Mutating an antibody Fv against a DUF6966 domain-containing protein

The target, a DUF6966 domain-containing protein from Pseudomonadota: MGPKTAELIDVLEELAILLESDGDNHWSRWMRKAKTLLQASDYSGITYLRSAYGGMGSFNDLVLGQSSEGGVFFWKPGYKELNDRLDGLRNKAAQLGAQIQRSQAE

The starting Fv, with VH and VL each numbered sequentially: VH: EVQLVESGGGLVQPGGSLRLSCAASGFGFSFHMMSWVRQAPGKGPEWVANIDKSGSETHYVDSVKGRFTISRDNAKNSLYLQMNSLRAEDTAVYYCARGHYGTLQFAYWGQGTLVTVSS VL: DIQMTQSPSSLSASVGDRVTVTCRASEFVSYLLNWYQQKPGKAPKVLIYAADLLESGVPSRFSGSGSGTDFTLTISSLQPEDFATYYCQQDYSDPLTFGQGTKLEIK

A model of the two together, with the target as the first chain:
């Protein structure tokens, strides 16, 4: 297992925990599936992970800290910090995924 | 609780026009891309169009390009589909749909509105 | 466009049966295959996403498998409420496309 893959596995774990902390089970399970594939040295996990970042309606559009009560939208306390951390982890995972895929094509 | 309610369906002659509306509530509408999906009688669903959260980027299935326009009004929590130059093959139930945040796994659907194109 | 072909078109089964439905993509779609259930007069309901991830609130008797081009939906012990039409859908490539459906009827 290369150092970039090991780093990506750690980033995906951190990202999944963050997503779960805001109740996003959909994307957290996506990230954990990608992590599991990579832990088994199944590099189809890279194609799978990167499919989250393409096009309209992708993982890049996710904003955490949203809530509603009686049909009225509001932000959870601390949502700015939550989204700053999301942006960092999301971008790092995308960068590592692109780097790994590029090295495998070479 | 996420709610999507379509309206504006009806009977129209070929070459005619209709405007569908979808009223959204229970979520931050302006933070989600939205889609229209249709289903002809006895057929599987067909994705028709989607629109990003700001309304600036739109995509269409080839069979409706140039005839249909997806739009949204985030101040009114509303999604629209303007349908022009209607054809018999456009006959379907039209659903307003939303995935989980940033996805195309349509977890939320309205009840649908029927569009019948017949002479 | 990626064509999604389901098999069988319809089947009859009894409560308690194990049923399987297959879906074949005309091109590689990785794990990006979703399964929906649709009852008469209602909108489709997502059951499974990413080939094998169970949507929240969906009973564990539903499972999915496969990757690439060949996918399977399995109901391990059929219940009366599972009488419906099932659709697969890929979201790997634009335009996203659905299969033609598999109608599950109670014997």
């Amino acid at each position: 297992m290369g150092p970039k893959t090991a780093e990506l596995i750690d980033v995906l774990e951190e990202l999944a925990i963050l997503l779960e902390s805001d109740g996003d089970n959909h994307w957290s399970r996506w990230m954990r599936k990608a992590k599991t594939l990579l832990q088994a040295s199944d590099y189809s996990g890279i194609t799978y992970l990167r499919s989250a970042y393409g096009g309209m309606g992708s993982f890049n559009d996710l904003v955490l800290g949203q809530s509603s009560e009686g049909g009225v939208f509001f932000w959870k306390p601390g949502y700015k910090e939550l989204n700053d951390r999301l942006d960092g982890l999301r971008n790092k995972a995308a960068q590592l995924g692109a780097q790994i895929q590029r090295s495998q094509a070479e | 609780e996420v709610q999507l309610v379509e309206s504006g369906g009806g009977l129209v002659q070929p070459g005619g026009s209709l405007r569908l509306s979808c009223a959204a509530s229970g979520f931050g509408f302006s933070f989600h891309m939205m889609s229209w999906v249709r289903q002809a009688p006895g057929k599987g669903p067909e994705w028709v169009a989607n629109i990003d959260k700001s309304g600036s980027e739109t995509h269409y299935v080839d069979s409706v390009k140039g005839r249909f326009t997806i739009s949204r009004d985030n101040a009114k929590n509303s999604l629209y589909l303007q349908m022009n130059s209607l054809r018999a093959e456009d006959t379907a139930v039209y659903y307003c749909a939303r995935g989980h945040y940033g996805t195309l796994q349509f977890a939320y659907w309205g009840q649908g509105t029927l569009v019948t194109v017949s002479s | 466009d990626i064509q999604m072909t389901q098999s069988p078109s319809s089947l009859s089964a009894s409560v308690g049966d194990r049923v399987t439905v297959t879906c074949r993509a005309s091109e590689f779609v990785s794990y990006l295959l979703n399964w929906y259930q649709q009852k008469p007069g209602k909108a489709p309901k997502v059951l499974i996403y990413a080939a094998d991830l169970l949507e929240s609130g969906v009973p564990s008797r539903f499972s999915g498998s496969g990757s690439g081009t060949d996918f399977t939906l399995t109901i391990s012990s059929l219940q009366p409420e599972d009488f419906a039409t099932y659709y697969c859908q890929q979201d790997y490539s634009d335009p996203l496309t659905f299969g033609q459906g598999t109608k599950l009827e109670i014997k």

Every structure and every effect on binding described here was a computational judgment drawn from a predicted interface, not a measurement.

Step 1. VH Gly28Arg, VL Leu32Tyr and VL Ala50Trp together ranked far worse than the starting design. VL Leu32 and Ala50 had both rested against the target's Trp30 and Tyr48, while VH Gly28 had only grazed its Gln66 and Phe73. The variant could not be placed reliably, so its contacts were unknown. Crowding by the new aromatic rings was a plausible cause, although the arginine could not be excluded.

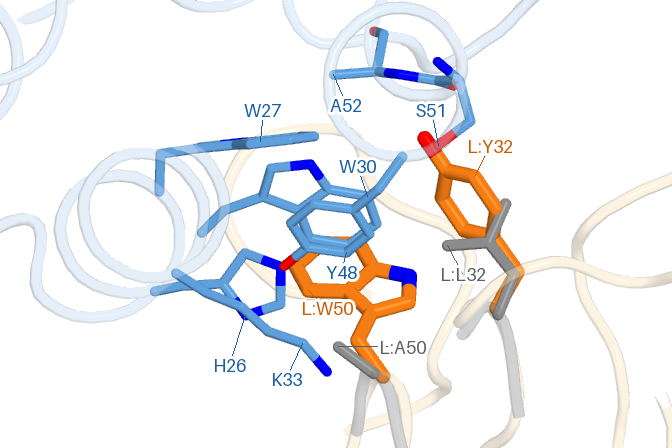
VL Leu32Tyr and Ala50Trp laid onto the earlier pose near target Trp30, Tyr48 and Ser51, with old side chains gray, new ones orange and target residues blue. These views use one predicted model apiece and draw its polar contacts as dashes; the text goes by what most predictions agree on, which may be fewer bonds.

Step 2. With VH His100Ser and Tyr101Arg, the modelled interface improved, and the pair entered the running best. Serine lay against target His26, as histidine had. Arginine kept the tyrosine's backbone hydrogen bond to target Trp27 and its packing against Leu62, and added salt bridges to the target's Asp22 and Asp24 and a hydrogen bond to the Asp22 backbone. Pairing a positive charge with this acidic patch probably outweighed some packing lost elsewhere, though neither mutation was tested alone.

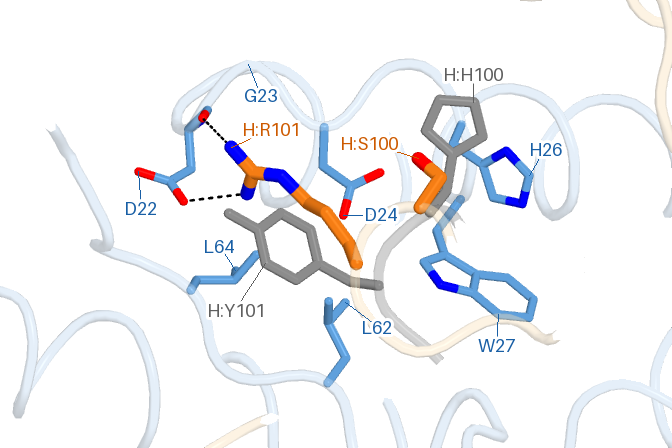
VH Tyr101Arg and His100Ser with target Asp22, Asp24, His26, Trp27 and Leu62.

Step 3. The combination of VH His59Met and VL Ala50Pro was predicted to be very harmful. The methionine packed against target Met56, which the histidine had only brushed. The proline stayed against target Tyr48 but lost alanine's contact with Trp30 and its backbone hydrogen bond to Lys33. VH Thr103 and Gln105 also lost contacts with target His26. Proline restricts the backbone, and may have disturbed how CDR-L2 sat on the target.

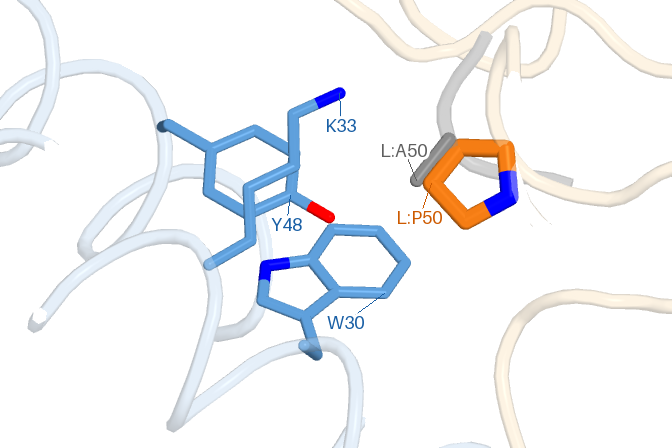
VL Ala50Pro beside target Trp30, Lys33 and Tyr48.

Step 4. VL Leu32Phe and Tyr49Leu gave what was expected to be a much weaker binder. Although a framework residue, VL Tyr49 had hydrogen-bonded to the backbone of target Asn25 and His26 and lain against His26 and Trp30. VL Leu32 had touched the target's Trp30 and Ser51. No dependable binding geometry emerged, but leucine lacks both the ring and the hydroxyl of tyrosine, which suggested one source of the loss.

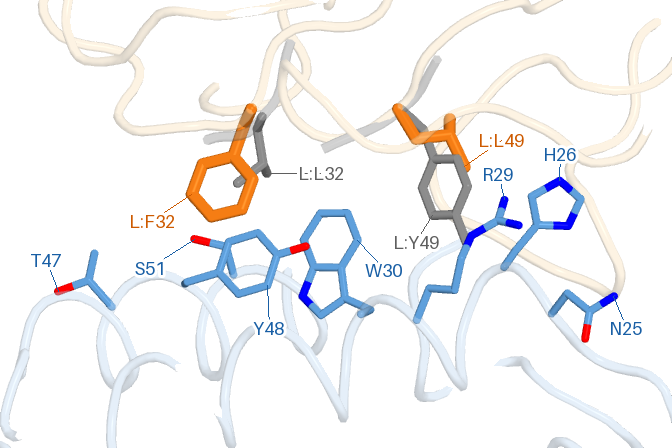
VL Leu32Phe and Tyr49Leu with target Asn25, His26, Trp30 and Ser51.

Step 5. When VH Asp52Pro was paired with VL Tyr49His, predicted affinity fell sharply. The aspartate had packed against target Met56, and the tyrosine had reached the target backbone at Asn25 and His26. The variant's position on the target was uncertain. Histidine may have been too short to make the tyrosine's hydrogen bonds, and proline may have distorted CDR-H2.

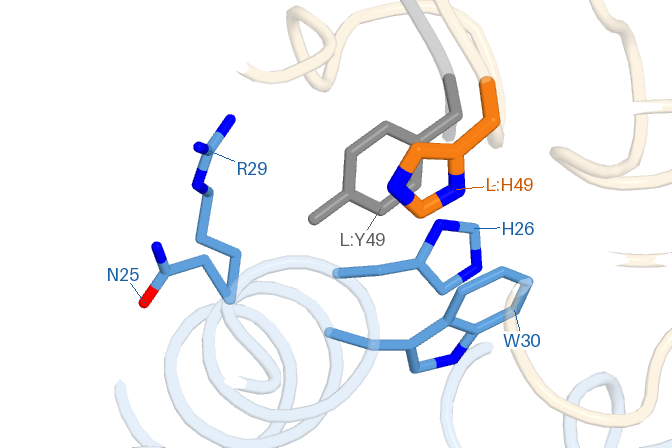
VL Tyr49His near target Asn25, His26, Arg29 and Trp30.

Step 6. VH Met33Thr, Thr103Ser and Gln105Asn ranked better as a set and were carried forward. Each shortened a side chain and gave something up. Thr33 kept target Met56 but left Gly57; Ser103 stayed against target His26 and Trp27 but lost the backbone hydrogen bond to Gly57; Asn105 scarcely reached target His26. In exchange, VH Lys53 bonded to the backbone of target Asp61, VH Arg101 met target His26, and VH Leu104 met target Gly57. The smaller residues may have let their neighbours settle more favorably.

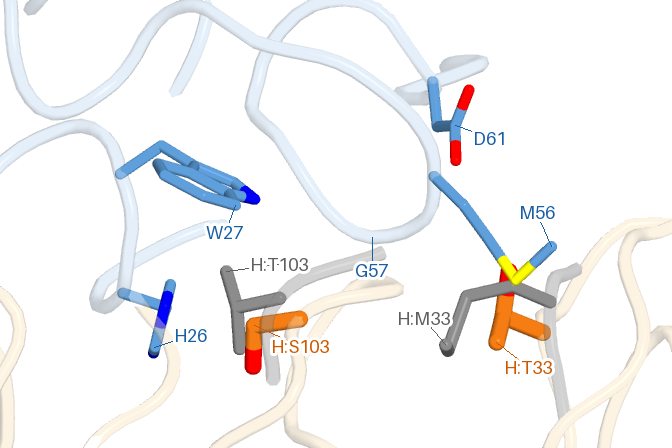
VH Thr103Ser and Met33Thr with target His26, Trp27, Met56, Gly57 and Asp61.

Step 7. After VH Asp52Val and Leu104Phe, the modelled interface deteriorated greatly. Valine still touched target Met56, and phenylalanine covered both Met56 and Gly57, where leucine had met only the latter. VH Ser103 gained hydrogen bonds, while VH Arg101, VL Tyr31 and VL Ala50 lost interactions with target His26, Thr47 and Tyr48, respectively. This mixed exchange did not explain so large a decline.

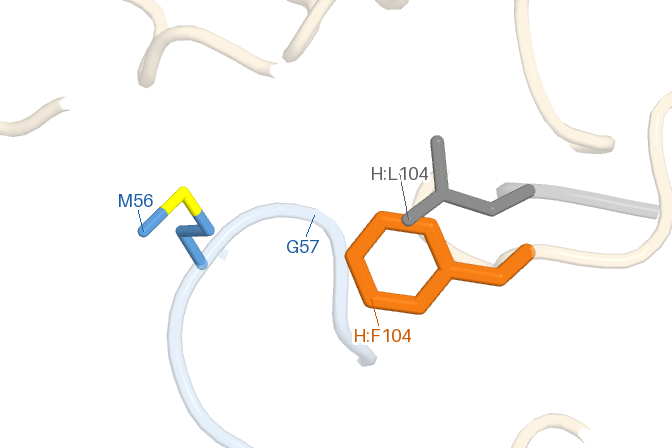
VL-distal or not, VH Leu104Phe is shown with target Met56 and Gly57.

Step 8. A variant carrying VH Asp52Phe and Lys53Tyr ranked far below the running best. Phenylalanine preserved the packing against target Met56, but tyrosine hardly reached target Asp61, whose backbone had accepted a hydrogen bond from the lysine. Losing that flexible, positively charged donor may have mattered. So may losing the aspartate, a residue that often helps hold a turn in shape.

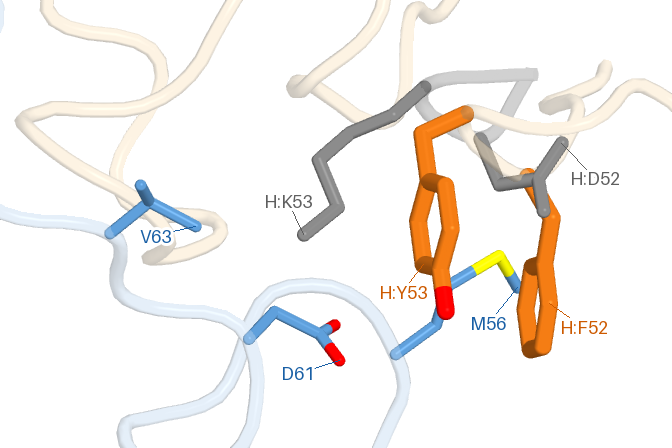
VH Asp52Phe and Lys53Tyr beside target Met56, Asp61 and Val63.

Step 9. VH Gly26Ser with VL Pro95Val was predicted to be helpful, and the variant became the running best. Serine retained glycine's backbone hydrogen bond to target Ser68 and added a main-chain pairing with target Gly71. VH Lys53 also came to rest against target Asp61. Serine, being less flexible than glycine, may have steadied CDR-H1. Neither residue at VL 95 made lasting contact with the target, but an indirect contribution remained possible.

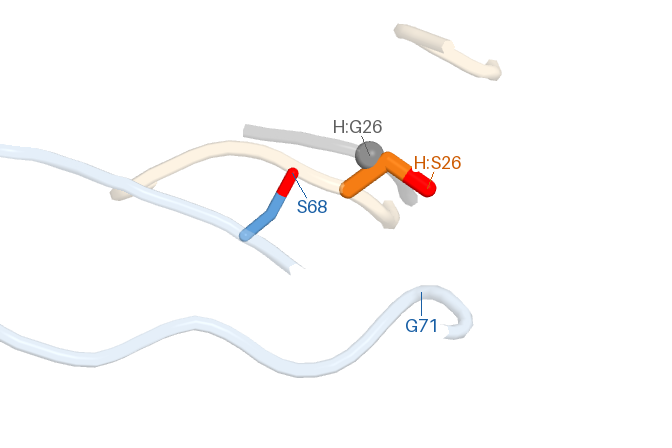
VH Gly26Ser with target Ser68 and Gly71.

Step 10. VH Ser103Gln and VL Tyr49His lowered predicted affinity steeply. Glutamine kept serine's packing against target His26 and Trp27 and restored the backbone bond to Gly57. Histidine still lay against target His26 and Trp30, but the tyrosine's hydrogen bonds to the target backbone were gone, as was the bond from VH Ser26 to target Gly71. Together with step 5, this suggested that a ring alone was not enough at VL 49.

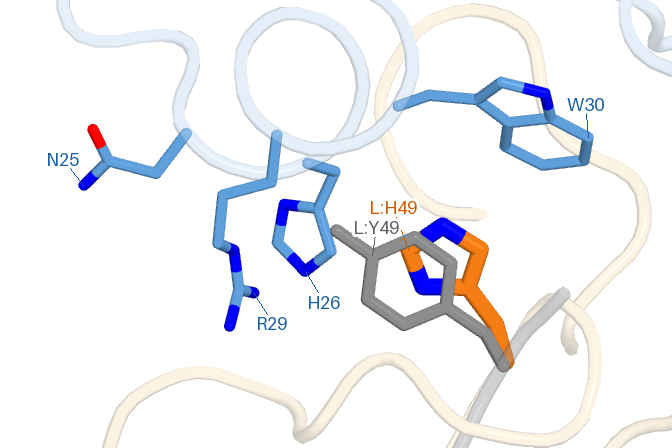
VL Tyr49His among target Asn25, His26, Arg29 and Trp30.

Step 11. Introducing VH Phe27Val and VL Asp52Thr was expected to weaken binding greatly. The aspartate had formed a salt bridge with target Lys33 and a hydrogen bond with target Tyr48, whereas the phenylalanine had merely skimmed target Phe73. The new complex was too uncertain for contacts to be read. Neutral threonine could not have replaced the salt bridge, and the phenylalanine might have been supporting its own loop.

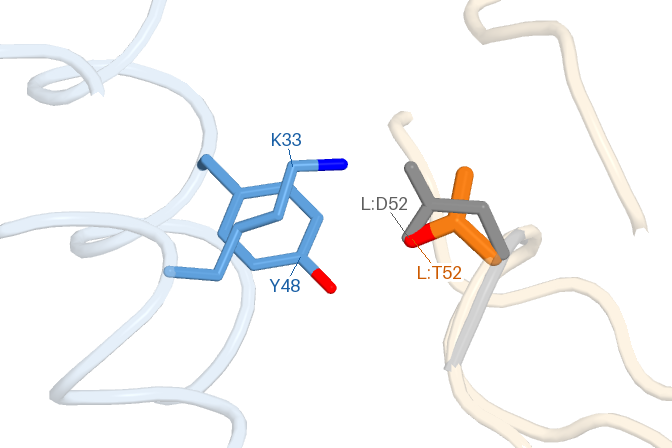
VL Asp52Thr laid onto the earlier pose, with target Lys33 and Tyr48.

Step 12. The triple mutation VH Thr33Tyr, VH Leu104Pro and VL Tyr31Phe ranked much worse. The new VH tyrosine reached target Gly57 as well as Met56, but proline gave up leucine's contact with Gly57. VL Phe31 kept target Tyr48 while trading Thr47 for Lys33 and Leu37. Contacts gained earlier by VH Ser26, Lys53 and Arg101 disappeared, hinting that the Fv had shifted, perhaps because of the added bulk or a stiffer CDR-H3.

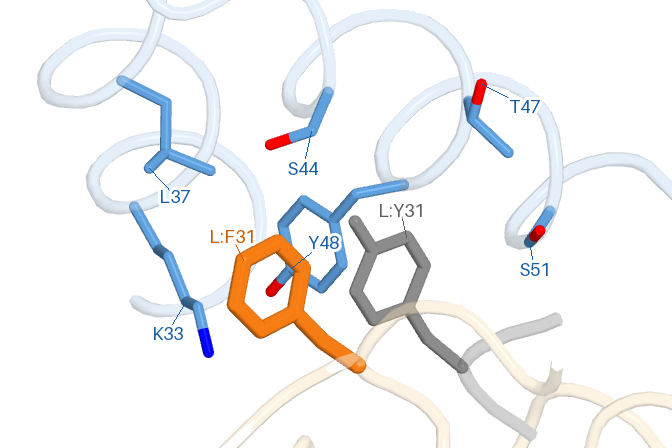
VL Tyr31Phe with target Lys33, Leu37, Thr47 and Tyr48.

Step 13. VH Ser26Lys and VL Ala50Ser were predicted to be harmful. Lysine kept the backbone bond to target Ser68 but only leaned against Gly71, with no main-chain pairing. VL Ser50 packed against target Trp30 and Tyr48 and hydrogen-bonded to Tyr48, while VL Asp52 lost its own bond to that residue. The new hydroxyl may therefore have displaced an existing partner. VH Phe31 also parted from target Phe73, and a new bond from VH Gly28 to target Gln66 evidently did not compensate.

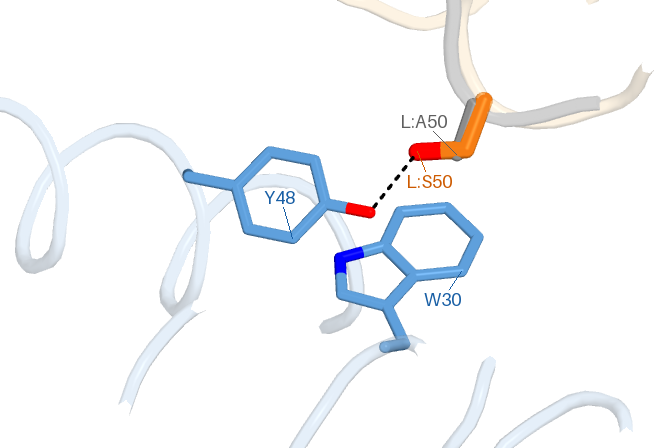
VL Ala50Ser beside target Trp30 and Tyr48.

Step 14. With VH Ile51Trp, VH Leu104Met and VL Leu53Val, the design ranked far worse. VL Leu53 had nestled among the target's Arg29, Trp30, Lys33 and Tyr48; VH Leu104 had covered target Gly57, and VH Ile51 had made only glancing contact with target Met56. Prediction yielded no trustworthy arrangement of the complex. Valine may have been too short to fill the leucine's place, or tryptophan too large to fit within VH.

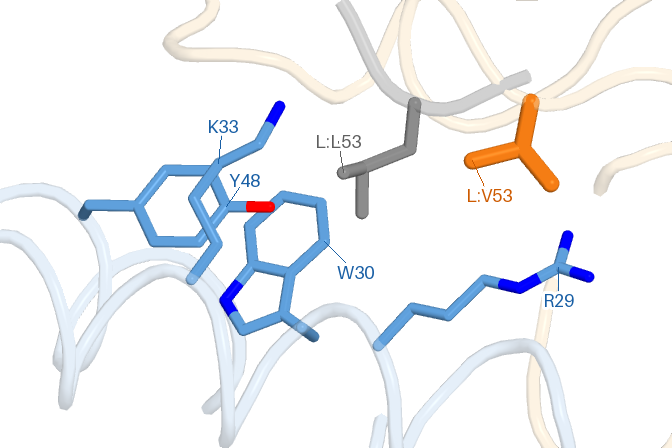
VL Leu53Val with target Arg29, Trp30, Lys33 and Tyr48.

Step 15. VL Tyr49Glu and Ser56Glu made the modelled interface deteriorate severely. Glu49 hydrogen-bonded to target His26 and packed against it, but lost the tyrosine's bonds to the target backbone and its contact with Trp30. VL 56 remained at the fringe, near target Asn25, and VH Ser103 lost its packing against target Trp27. A carboxylate seemed a poor substitute for a ring bearing a hydrogen-bond donor.

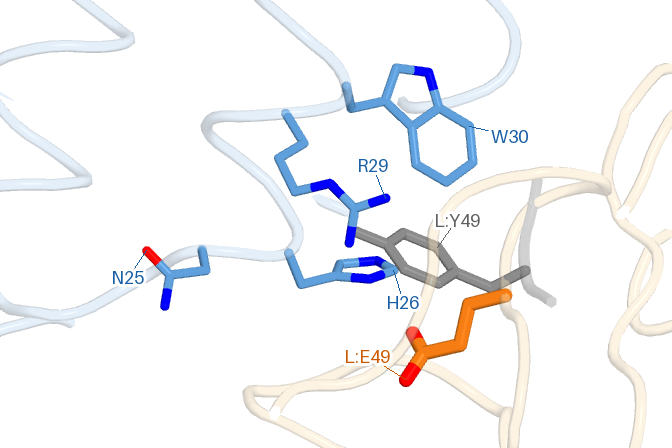
VL Tyr49Glu near target Asn25, His26, Arg29 and Trp30.

Step 16. Combining VH Gly102Leu with VL Tyr31Phe and Leu53Met brought a large fall in predicted affinity. VH Leu102 reached target Asp61 and Leu62, where glycine had offered almost no contact. However, VL Met53 retained only target Arg29, leaving Trp30, Lys33 and Tyr48, and VL Phe31 lost target Thr47. VH Phe31 also withdrew from target Gln66 and Phe73. The local gain in CDR-H3 appeared to be outweighed by packing lost in both chains.

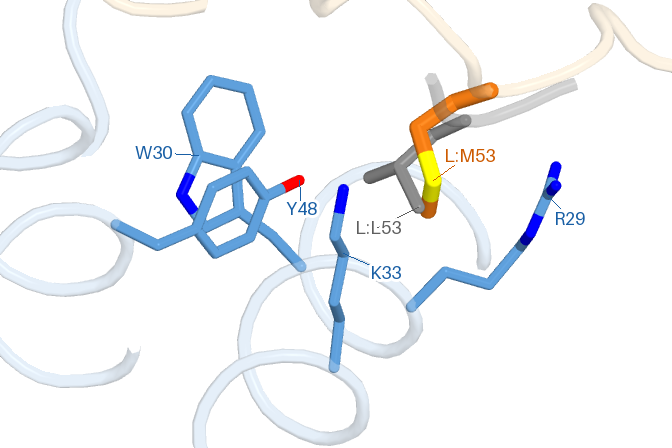
VL Leu53Met beside target Arg29, Trp30, Lys33 and Tyr48.

The best design overall was the one from step 9, which ranked far better than the start. It carried VH Gly26Ser, Met33Thr, His100Ser, Tyr101Arg, Thr103Ser and Gln105Asn, along with VL Pro95Val.

Its sequence: VH: EVQLVESGGGLVQPGGSLRLSCAASSFGFSFHTMSWVRQAPGKGPEWVANIDKSGSETHYVDSVKGRFTISRDNAKNSLYLQMNSLRAEDTAVYYCARGSRGSLNFAYWGQGTLVTVSS VL: DIQMTQSPSSLSASVGDRVTVTCRASEFVSYLLNWYQQKPGKAPKVLIYAADLLESGVPSRFSGSGSGTDFTLTISSLQPEDFATYYCQQDYSDVLTFGQGTKLEIK

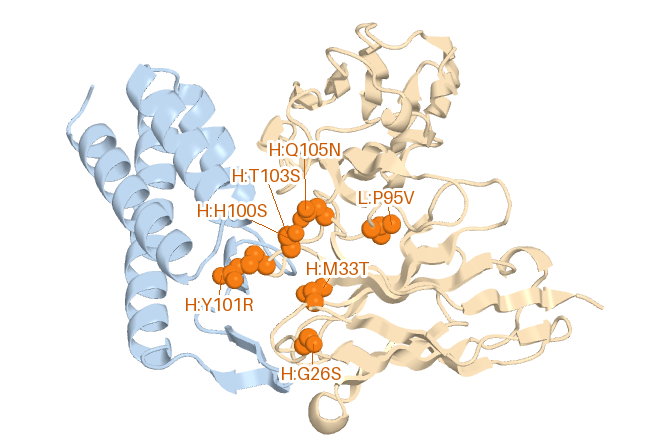
The whole final complex, with the target pale blue, the binder pale orange and the side chains that differ from the start as orange spheres.

In VH, the predictions favored a long, positive side chain at 101, facing the target's Asp22 and Asp24. They favored compact polar residues at 100, 103 and 105, around target His26, and at 33, beside target Met56. The preferred design also had VH Ser26 bonding through its backbone to target Ser68 and Gly71, aromatic VH Phe31 against target Gln66, Phe73 and Trp75, VH Lys53 at target Asp61, and VH Leu104 over target Gly57.

In VL, the predictions favored keeping the original fit to the target's helices. That meant Tyr49 for its ring and its hydrogen bonds to the target backbone, small Ala50 and aliphatic Leu32 and Leu53 around target Trp30, Tyr31 against target Thr47 and Tyr48, and acidic Asp52 opposite target Lys33.

They argued against replacing VL Tyr49, VL Ala50, VL Leu53, VH Asp52 or VH Leu104, against aromatic residues at VL 32, and against proline at the contacting loop positions where it was tried. Added contacts from a larger side chain often came with losses elsewhere. Because every step combined mutations, these preferences remained inferences from groups of changes, best supported where a position was varied repeatedly.